# A minibinder against a Bacillota 4Fe-4S binding protein

The starting design is a 65-residue helical minibinder that rests its second and third helices, and the loop between them, against a 4Fe-4S binding protein from Bacillota.

Target sequence: MRMDIDMLRCTGCKLCQVVCSVANFEENNPKKAGIRIVSKLFTEARYEVVVCDQCGECIDACPFDAIRLDSGVVTIDPELCTNCGVCVDACPNGALFTHPDVDHPIKCILCGECEKLCPRGILGILAASDEGEVAD

Starting design: DKEKKELIKEFKKVLKELKEVAKKKGLKRMEDLLEYMMENDLDNYDPEELADMIPGFEEIIEDLQ

The two are predicted to dock like this:
Amino acid sequence: MRMDIDMLRCTGCKLCQVVCSVANFEENNPKKAGIRIVSKLFTEARYEVVVCDQCGECIDACPFDAIRLDSGVVTIDPELCTNCGVCVDACPNGALFTHPDVDHPIKCILCGECEKLCPRGILGILAASDEGEVAD
Amino acid sequence: DKEKKELIKEFKKVLKELKEVAKKKGLKRMEDLLEYMMENDLDNYDPEELADMIPGFEEIIEDLQ
Repeated sequence: MRMDIDMLRCTGCKLCQVVCSVANFEENNPKKAGIRIVSKLFTEARYEVVVCDQCGECIDACPFDAIRLDSGVVTIDPELCTNCGVCVDACPNGALFTHPDVDHPIKCILCGECEKLCPRGILGILAASDEGEVAD
Repeated sequence: DKEKKELIKEFKKVLKELKEVAKKKGLKRMEDLLEYMMENDLDNYDPEELADMIPGFEEIIEDLQ
């Protein structure tokens, strides 16, 4: 499973980041989100959406075995995580984020709150089995 | 800083406007989030974020009207 997005229609409003922070951290803080909207000057899209695709590259990278695949979602166990940053560097999409007030990296866990909220309806959870071709 | 303070003022204006439009359109989930944002300070927001969010909110307001 992964989050999918139509970047051409994104307005840059960042409500997805805010709702993620509220739902997962109970805080009005767009920096505490597992999704990031990044400005792309001089492109037709204007914005890039950075979000974990649940590829699992971080699982093998973690020296403390704090990361596992659980029902299609890559999950960081905060009890085992030492916040060492190895998984952040290993992520091929740059989709693990850090914040000084959080003792583990932040990533999308497919909670769906941003999908439900997006004003233009451009976010969706895409199940791997629904694609017809499996991309791990 | 003075630039961030000005952006926060402008952002609060569009935030309130979008909440009222969301209320009129019955977009309860959006209205509730915007109310939460209004009840909390915006010190966690960077000037770059505010600069993107303001015109983004304006586009959504226009879409919904």

On the binder's second helix, Leu33 and Met37 cover a nonpolar patch formed by target Leu15, Val18, Val19, Val22 and Leu117. The binder's loop hydrogen-bonds to target Asn28, and its third helix pairs acidic side chains with target Lys14, Lys31, Arg46 and Arg120.

All structures and binding effects here are computed and await experimental confirmation. Each variant swaps binder residues in the baseline, the best design so far, and is compared with it.

## Around the target's Asn28 loop

Glu49Asp shortens a side chain that lies against target Lys14 and forms a salt bridge with target Lys31. Predicted binding is about the same, and the swap is not kept. The aspartate pairs with both lysines, but binder Asn44 loses a backbone hydrogen bond to target Lys31, which may offset the gain.

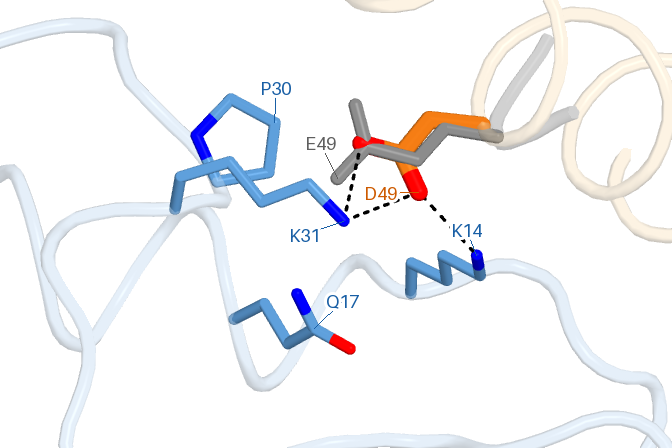
Glu49Asp near target Lys14 and Lys31, with the old side chain gray, the new one orange and target residues blue. Here and below, any dashes link polar atoms that lie close in one sampled model; the text goes by what most predictions agree on, which may be fewer bonds.

Tyr36Phe removes the hydroxyl from a ring that touches target Val22 and Asn28 and hydrogen-bonds to the backbone of target Glu26. The modelled interaction hardly changes, so tyrosine stays. Phenylalanine keeps the packing and adds target Glu27, while binder Met37 gains contact with target Asn28, perhaps compensating for the missing bond.

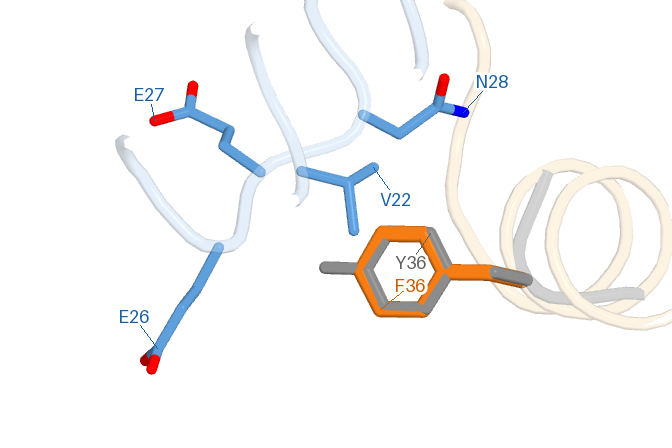
Tyr36Phe beside target Val22, Glu26, Glu27 and Asn28.

## The nonpolar patch and the arginine edge

Met37Tyr + Asp41Asn + Glu59Pro changes a methionine on target Leu15 and Val18, an aspartate whose backbone bonds to target Asn28, and a glutamate paired with target Arg46 and Arg120. Predicted affinity falls. The asparagine keeps the backbone bond, but the tyrosine shifts to target Val22, binder Tyr36 loses its contacts, and proline makes neither salt bridge. Disturbed packing and lost charge pairing could both contribute.

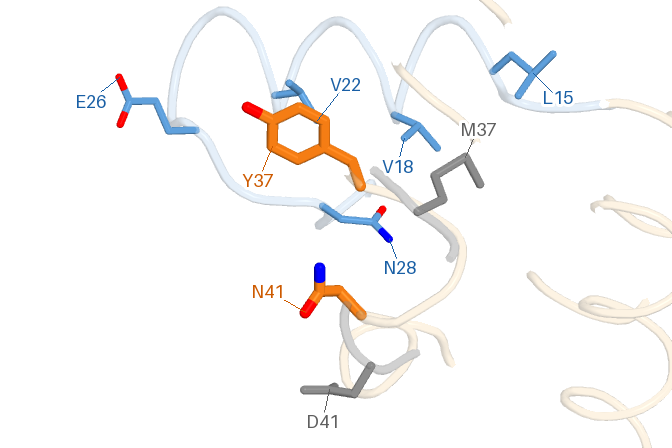
Met37Tyr + Asp41Asn with target Leu15, Val18, Val22 and Asn28.

Arg29Ser + Glu59Arg + Ile60Glu replaces an arginine beside target Lys116, the same paired glutamate, and an isoleucine on target Cys13 and Pro119. Predicted binding is far weaker. Serine only grazes the target, and although both other new residues hydrogen-bond to target Thr11, the salt bridges from position 59 vanish. Charge reversal there and a carboxylate in a nonpolar site are likely costs.

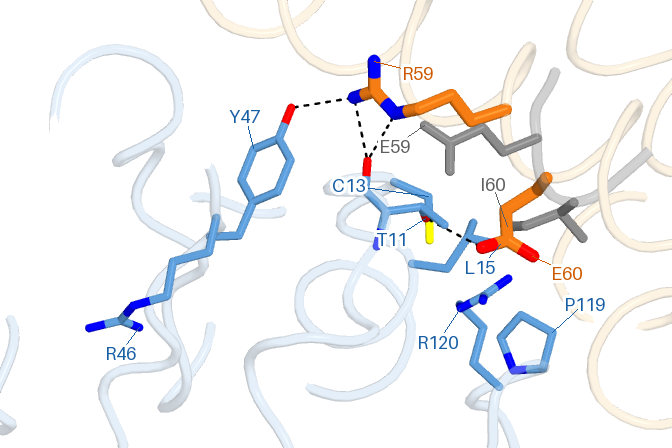
Glu59Arg + Ile60Glu among target Thr11, Cys13, Arg46, Pro119 and Arg120.

Leu33Ile + Leu34Ala + Asp52Gly alters the leucine on the nonpolar patch, a neighbor brushing target Leu15, and an aspartate paired with target Lys14. The combination is expected to hurt. Isoleucine reaches target Leu15 but leaves target Val18 and Val22, alanine makes no lasting contact, and the salt bridge disappears. Glycine may also loosen the third helix.

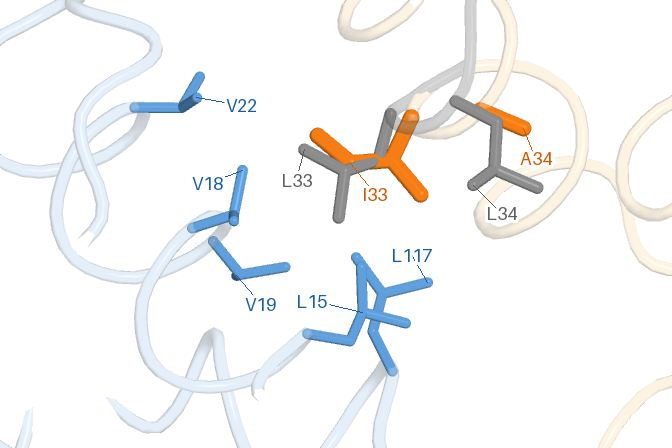
Leu33Ile + Leu34Ala over target Leu15, Val18, Val19, Val22 and Leu117.

Leu27Arg changes a loop residue with no stable target contact. It is computed to be favorable and enters the baseline. The arginine hydrogen-bonds to the backbone of target Pro119, probably because its long side chain carries a donor to a carbonyl that leucine cannot use.

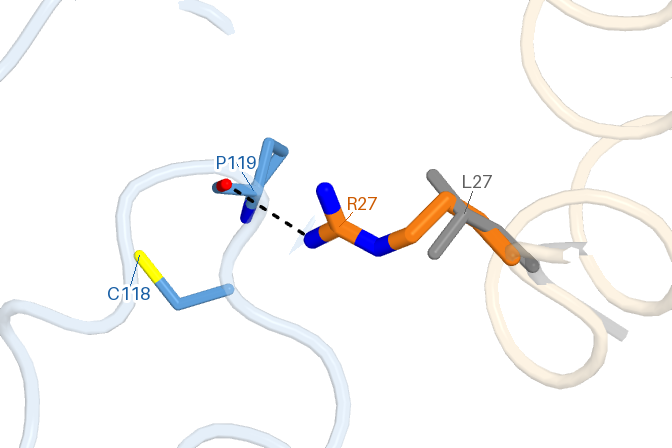
Leu27Arg near target Cys118 and Pro119.

Arg29Ala + Tyr36Leu + Glu59Gln swaps the residues facing target Lys116, the target's Asn28 loop and its two arginines, respectively. The modelled interaction gets weaker. Alanine makes little contact, leucine packs without the hydrogen bond, and glutamine forms no salt bridges. Binder Arg27 and Asp41 also lose their hydrogen bonds, so the cost may be spread over several polar contacts.

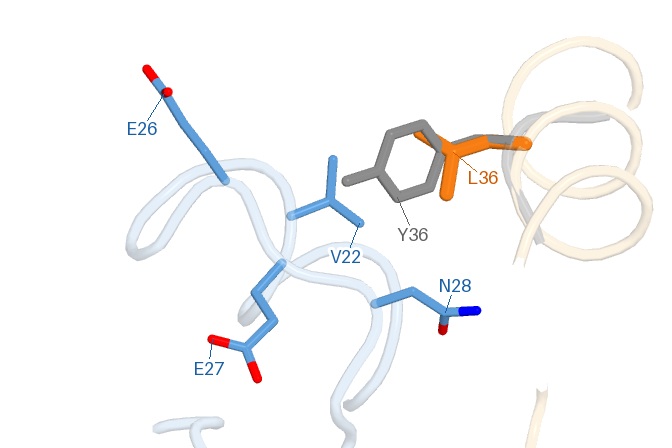
Tyr36Leu beside target Val22, Glu26 and Asn28.

## The target's Lys14 and Lys31

In the current baseline, binder Asn44 touches target Asn29, binder Asp46 pairs with target Lys31, and binder Glu49 only skims the two lysines. With Asn44Gly + Asp46Ser + Glu49Asp, predicted affinity rises, and all three swaps are carried forward. The new aspartate bridges both lysines, serine hydrogen-bonds to target Lys31, and glycine makes only glancing contact. Since Glu49Asp alone makes no clear difference in the starting design, its value may depend on its surroundings, such as a more flexible loop.

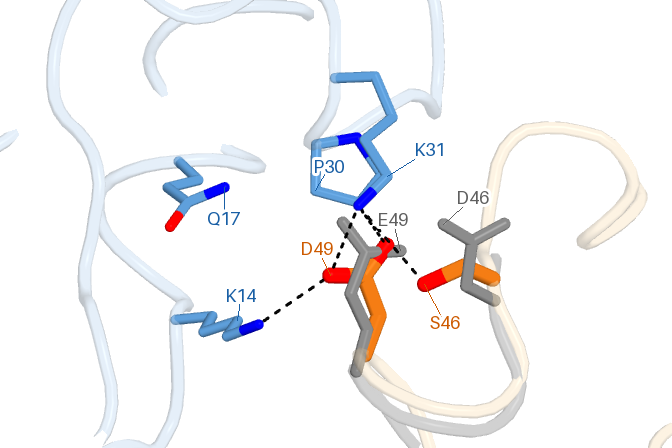
Asp46Ser + Glu49Asp with target Lys14, Pro30 and Lys31.

Glu17Asp + Leu42His + Asp52Glu changes a first-helix residue off the interface, a leucine grazing target Asn28, and an aspartate paired with target Lys14. Predicted binding holds roughly level, and the baseline stands. The glutamate keeps the salt bridge and hydrogen-bonds to target Ser39, while binder Tyr45 slips off target Val18, possibly an even trade.

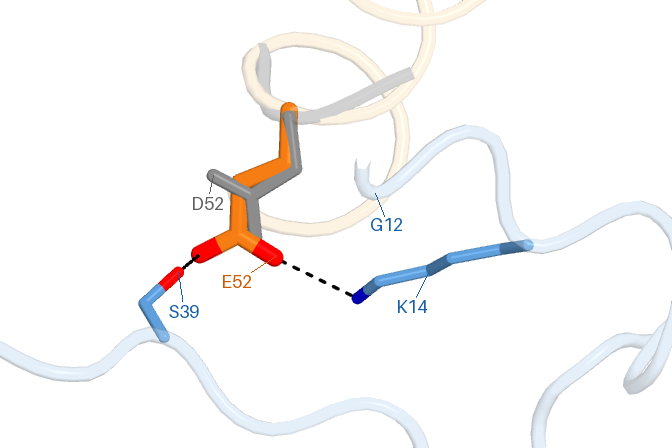
Asp52Glu near target Gly12, Lys14 and Ser39.

Lys4Arg + Leu42His + Asp52Glu repeats two of those swaps alongside another first-helix position that lacks steady target contact. Predicted affinity falls sharply. The glutamate still pairs with target Lys14, though with less packing, and the arginine stays off the interface. The contacts do not explain so large a drop.

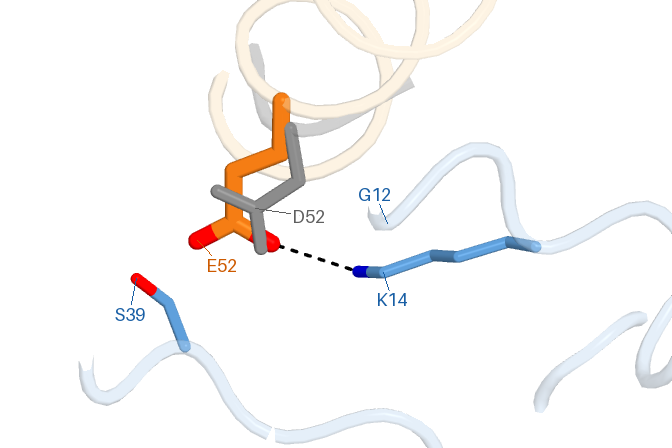
Asp52Glu in this variant, with target Gly12, Lys14 and Ser39.

## Along the two contact helices

Arg29Pro + Asp49Val + Glu59Asp replaces the neighbor of target Lys116 and the acids that bridge the target's lysine and arginine pairs. It is computed to be strongly unfavorable. Valine merely touches target Lys14, and the aspartate touches target Thr11 but pairs with neither arginine, apparently being too short. Proline may add backbone strain.

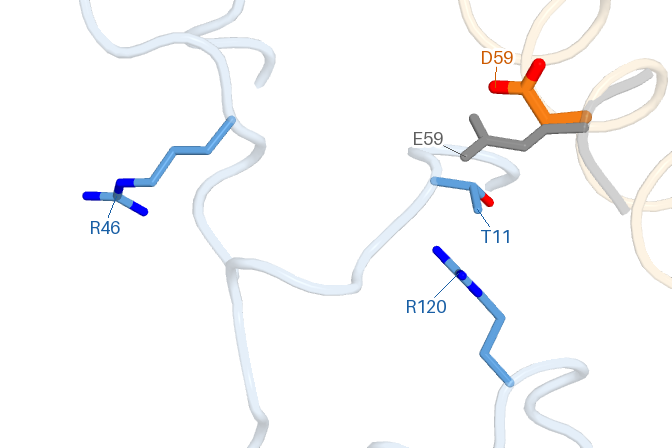
Glu59Asp with target Thr11, Arg46 and Arg120.

Arg29Lys + Leu33Asn + Tyr36Gln alters second-helix residues lying on target Lys116, the nonpolar patch and the target's Asn28 loop. The modelled interaction gets much weaker. Lysine makes scant contact, asparagine retains only target Leu117, and glutamine only target Val22. Polar amides are probably poor covers for this hydrocarbon surface.

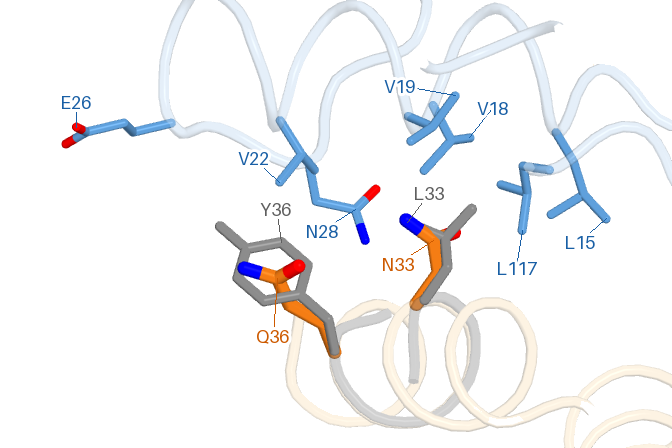
Leu33Asn + Tyr36Gln over target Leu15, Val18, Val19, Val22, Asn28 and Leu117.

Arg29Met removes the positive charge lying against target Lys116. Predicted affinity is essentially unchanged, and arginine stays. Methionine rests on target Glu113, Lys116 and Leu117, and the result suggests that the neighboring like charges cost little.

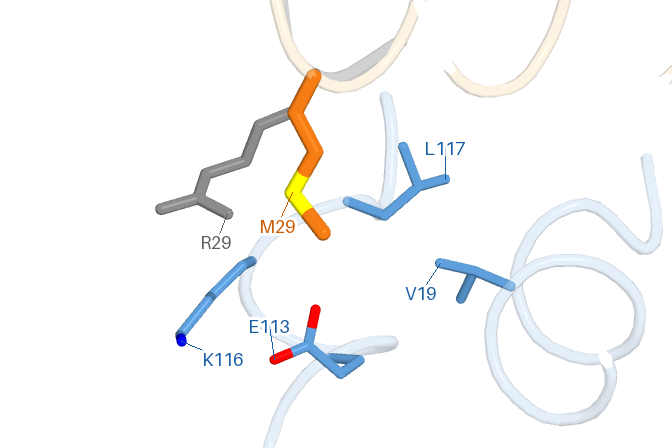
Arg29Met beside target Glu113, Lys116 and Leu117.

Asp52Glu, now alone, lengthens an acid paired with target Lys14. It is expected neither to help nor to hurt, and is not adopted. Packing and salt bridge both persist, presumably because the flexible lysine accommodates either length.

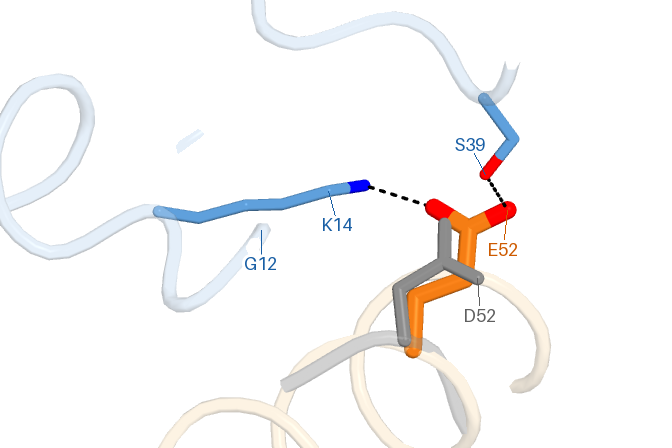
Asp52Glu facing target Gly12, Lys14 and Ser39.

Leu42Val + Asp49Glu + Ile60Val changes the leucine near target Asn28, the aspartate between the target lysines, and the isoleucine on target Cys13 and Pro119. Predicted binding is weaker. Both valines keep the former contacts, but the glutamate pairs only with target Lys31, and binder Met37, Asp41 and Tyr45 lose contacts. These losses plausibly add up.

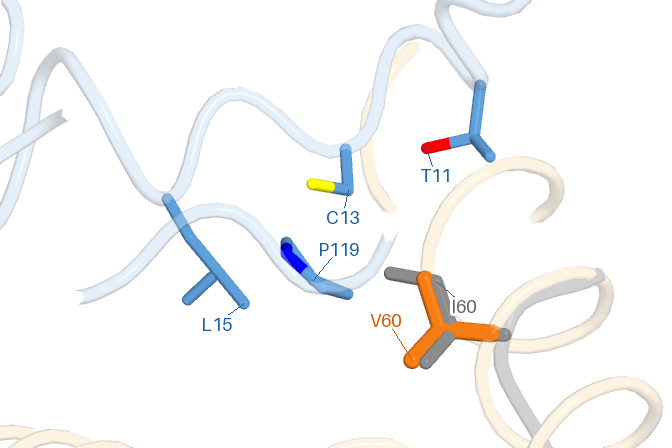
Ile60Val among target Thr11, Cys13, Leu15 and Pro119.

Leu33Met + Leu42Ile + Asp49Glu revisits the leucine on the nonpolar patch, the one near target Asn28, and the bridging aspartate. This variant is expected to hurt greatly. Methionine trades target Leu15 and Val18 for target Val22, the glutamate again forms no salt bridge to target Lys14, and hydrogen bonds to target Glu26 and Asn28 disappear. A shift in how the second helix sits may be involved, though no swap is isolated.

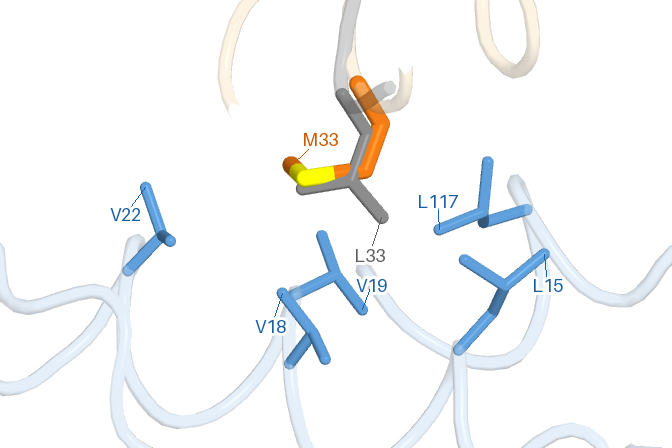
Leu33Met over target Leu15, Val18, Val19, Val22 and Leu117.

## The whole interface

The best design carries Leu27Arg + Asn44Gly + Asp46Ser + Glu49Asp. Its predicted binding is far stronger than the starting design's, and its interface is modelled with confidence.

Final design: DKEKKELIKEFKKVLKELKEVAKKKGRKRMEDLLEYMMENDLDGYSPEDLADMIPGFEEIIEDLQ

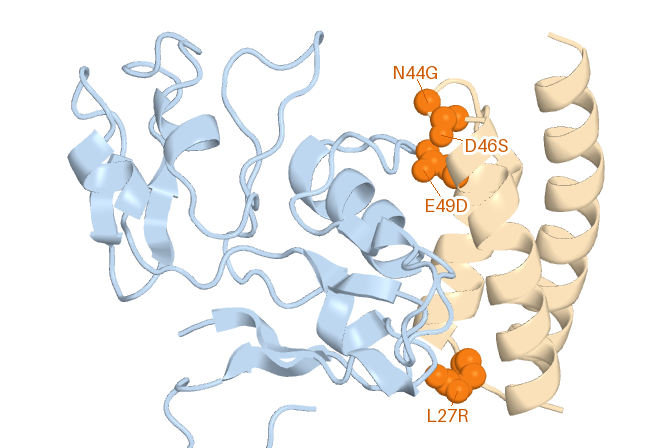
The final complex, with the target pale blue, the binder pale orange and side chains that differ from the start as orange spheres.

The predictions favor a nonpolar center bordered by well-placed charges. Binder Leu33 and Met37 cover the hydrophobic patch, with aromatic rings at positions 36 and 45 against target Asn28. Binder Met53, Phe57 and Ile60 surround target Cys13, although positions 45, 53 and 57 are never varied.

At the border, the predictions favor binder Arg27 reaching the backbone of target Pro119, and binder Asp49, together with Gly44 and Ser46, facing the target lysines. They also favor glutamate at position 59 for the target arginines. Position 52 accepts either acid, position 36 tyrosine or phenylalanine, and position 29 arginine or methionine.

The cautions come from combined swaps and are less certain individually. The predictions argue against polar or reshaped side chains at position 33, nonaromatic ones at 36, a charge at 60, and shortening, neutralizing or reversing the acid at 59.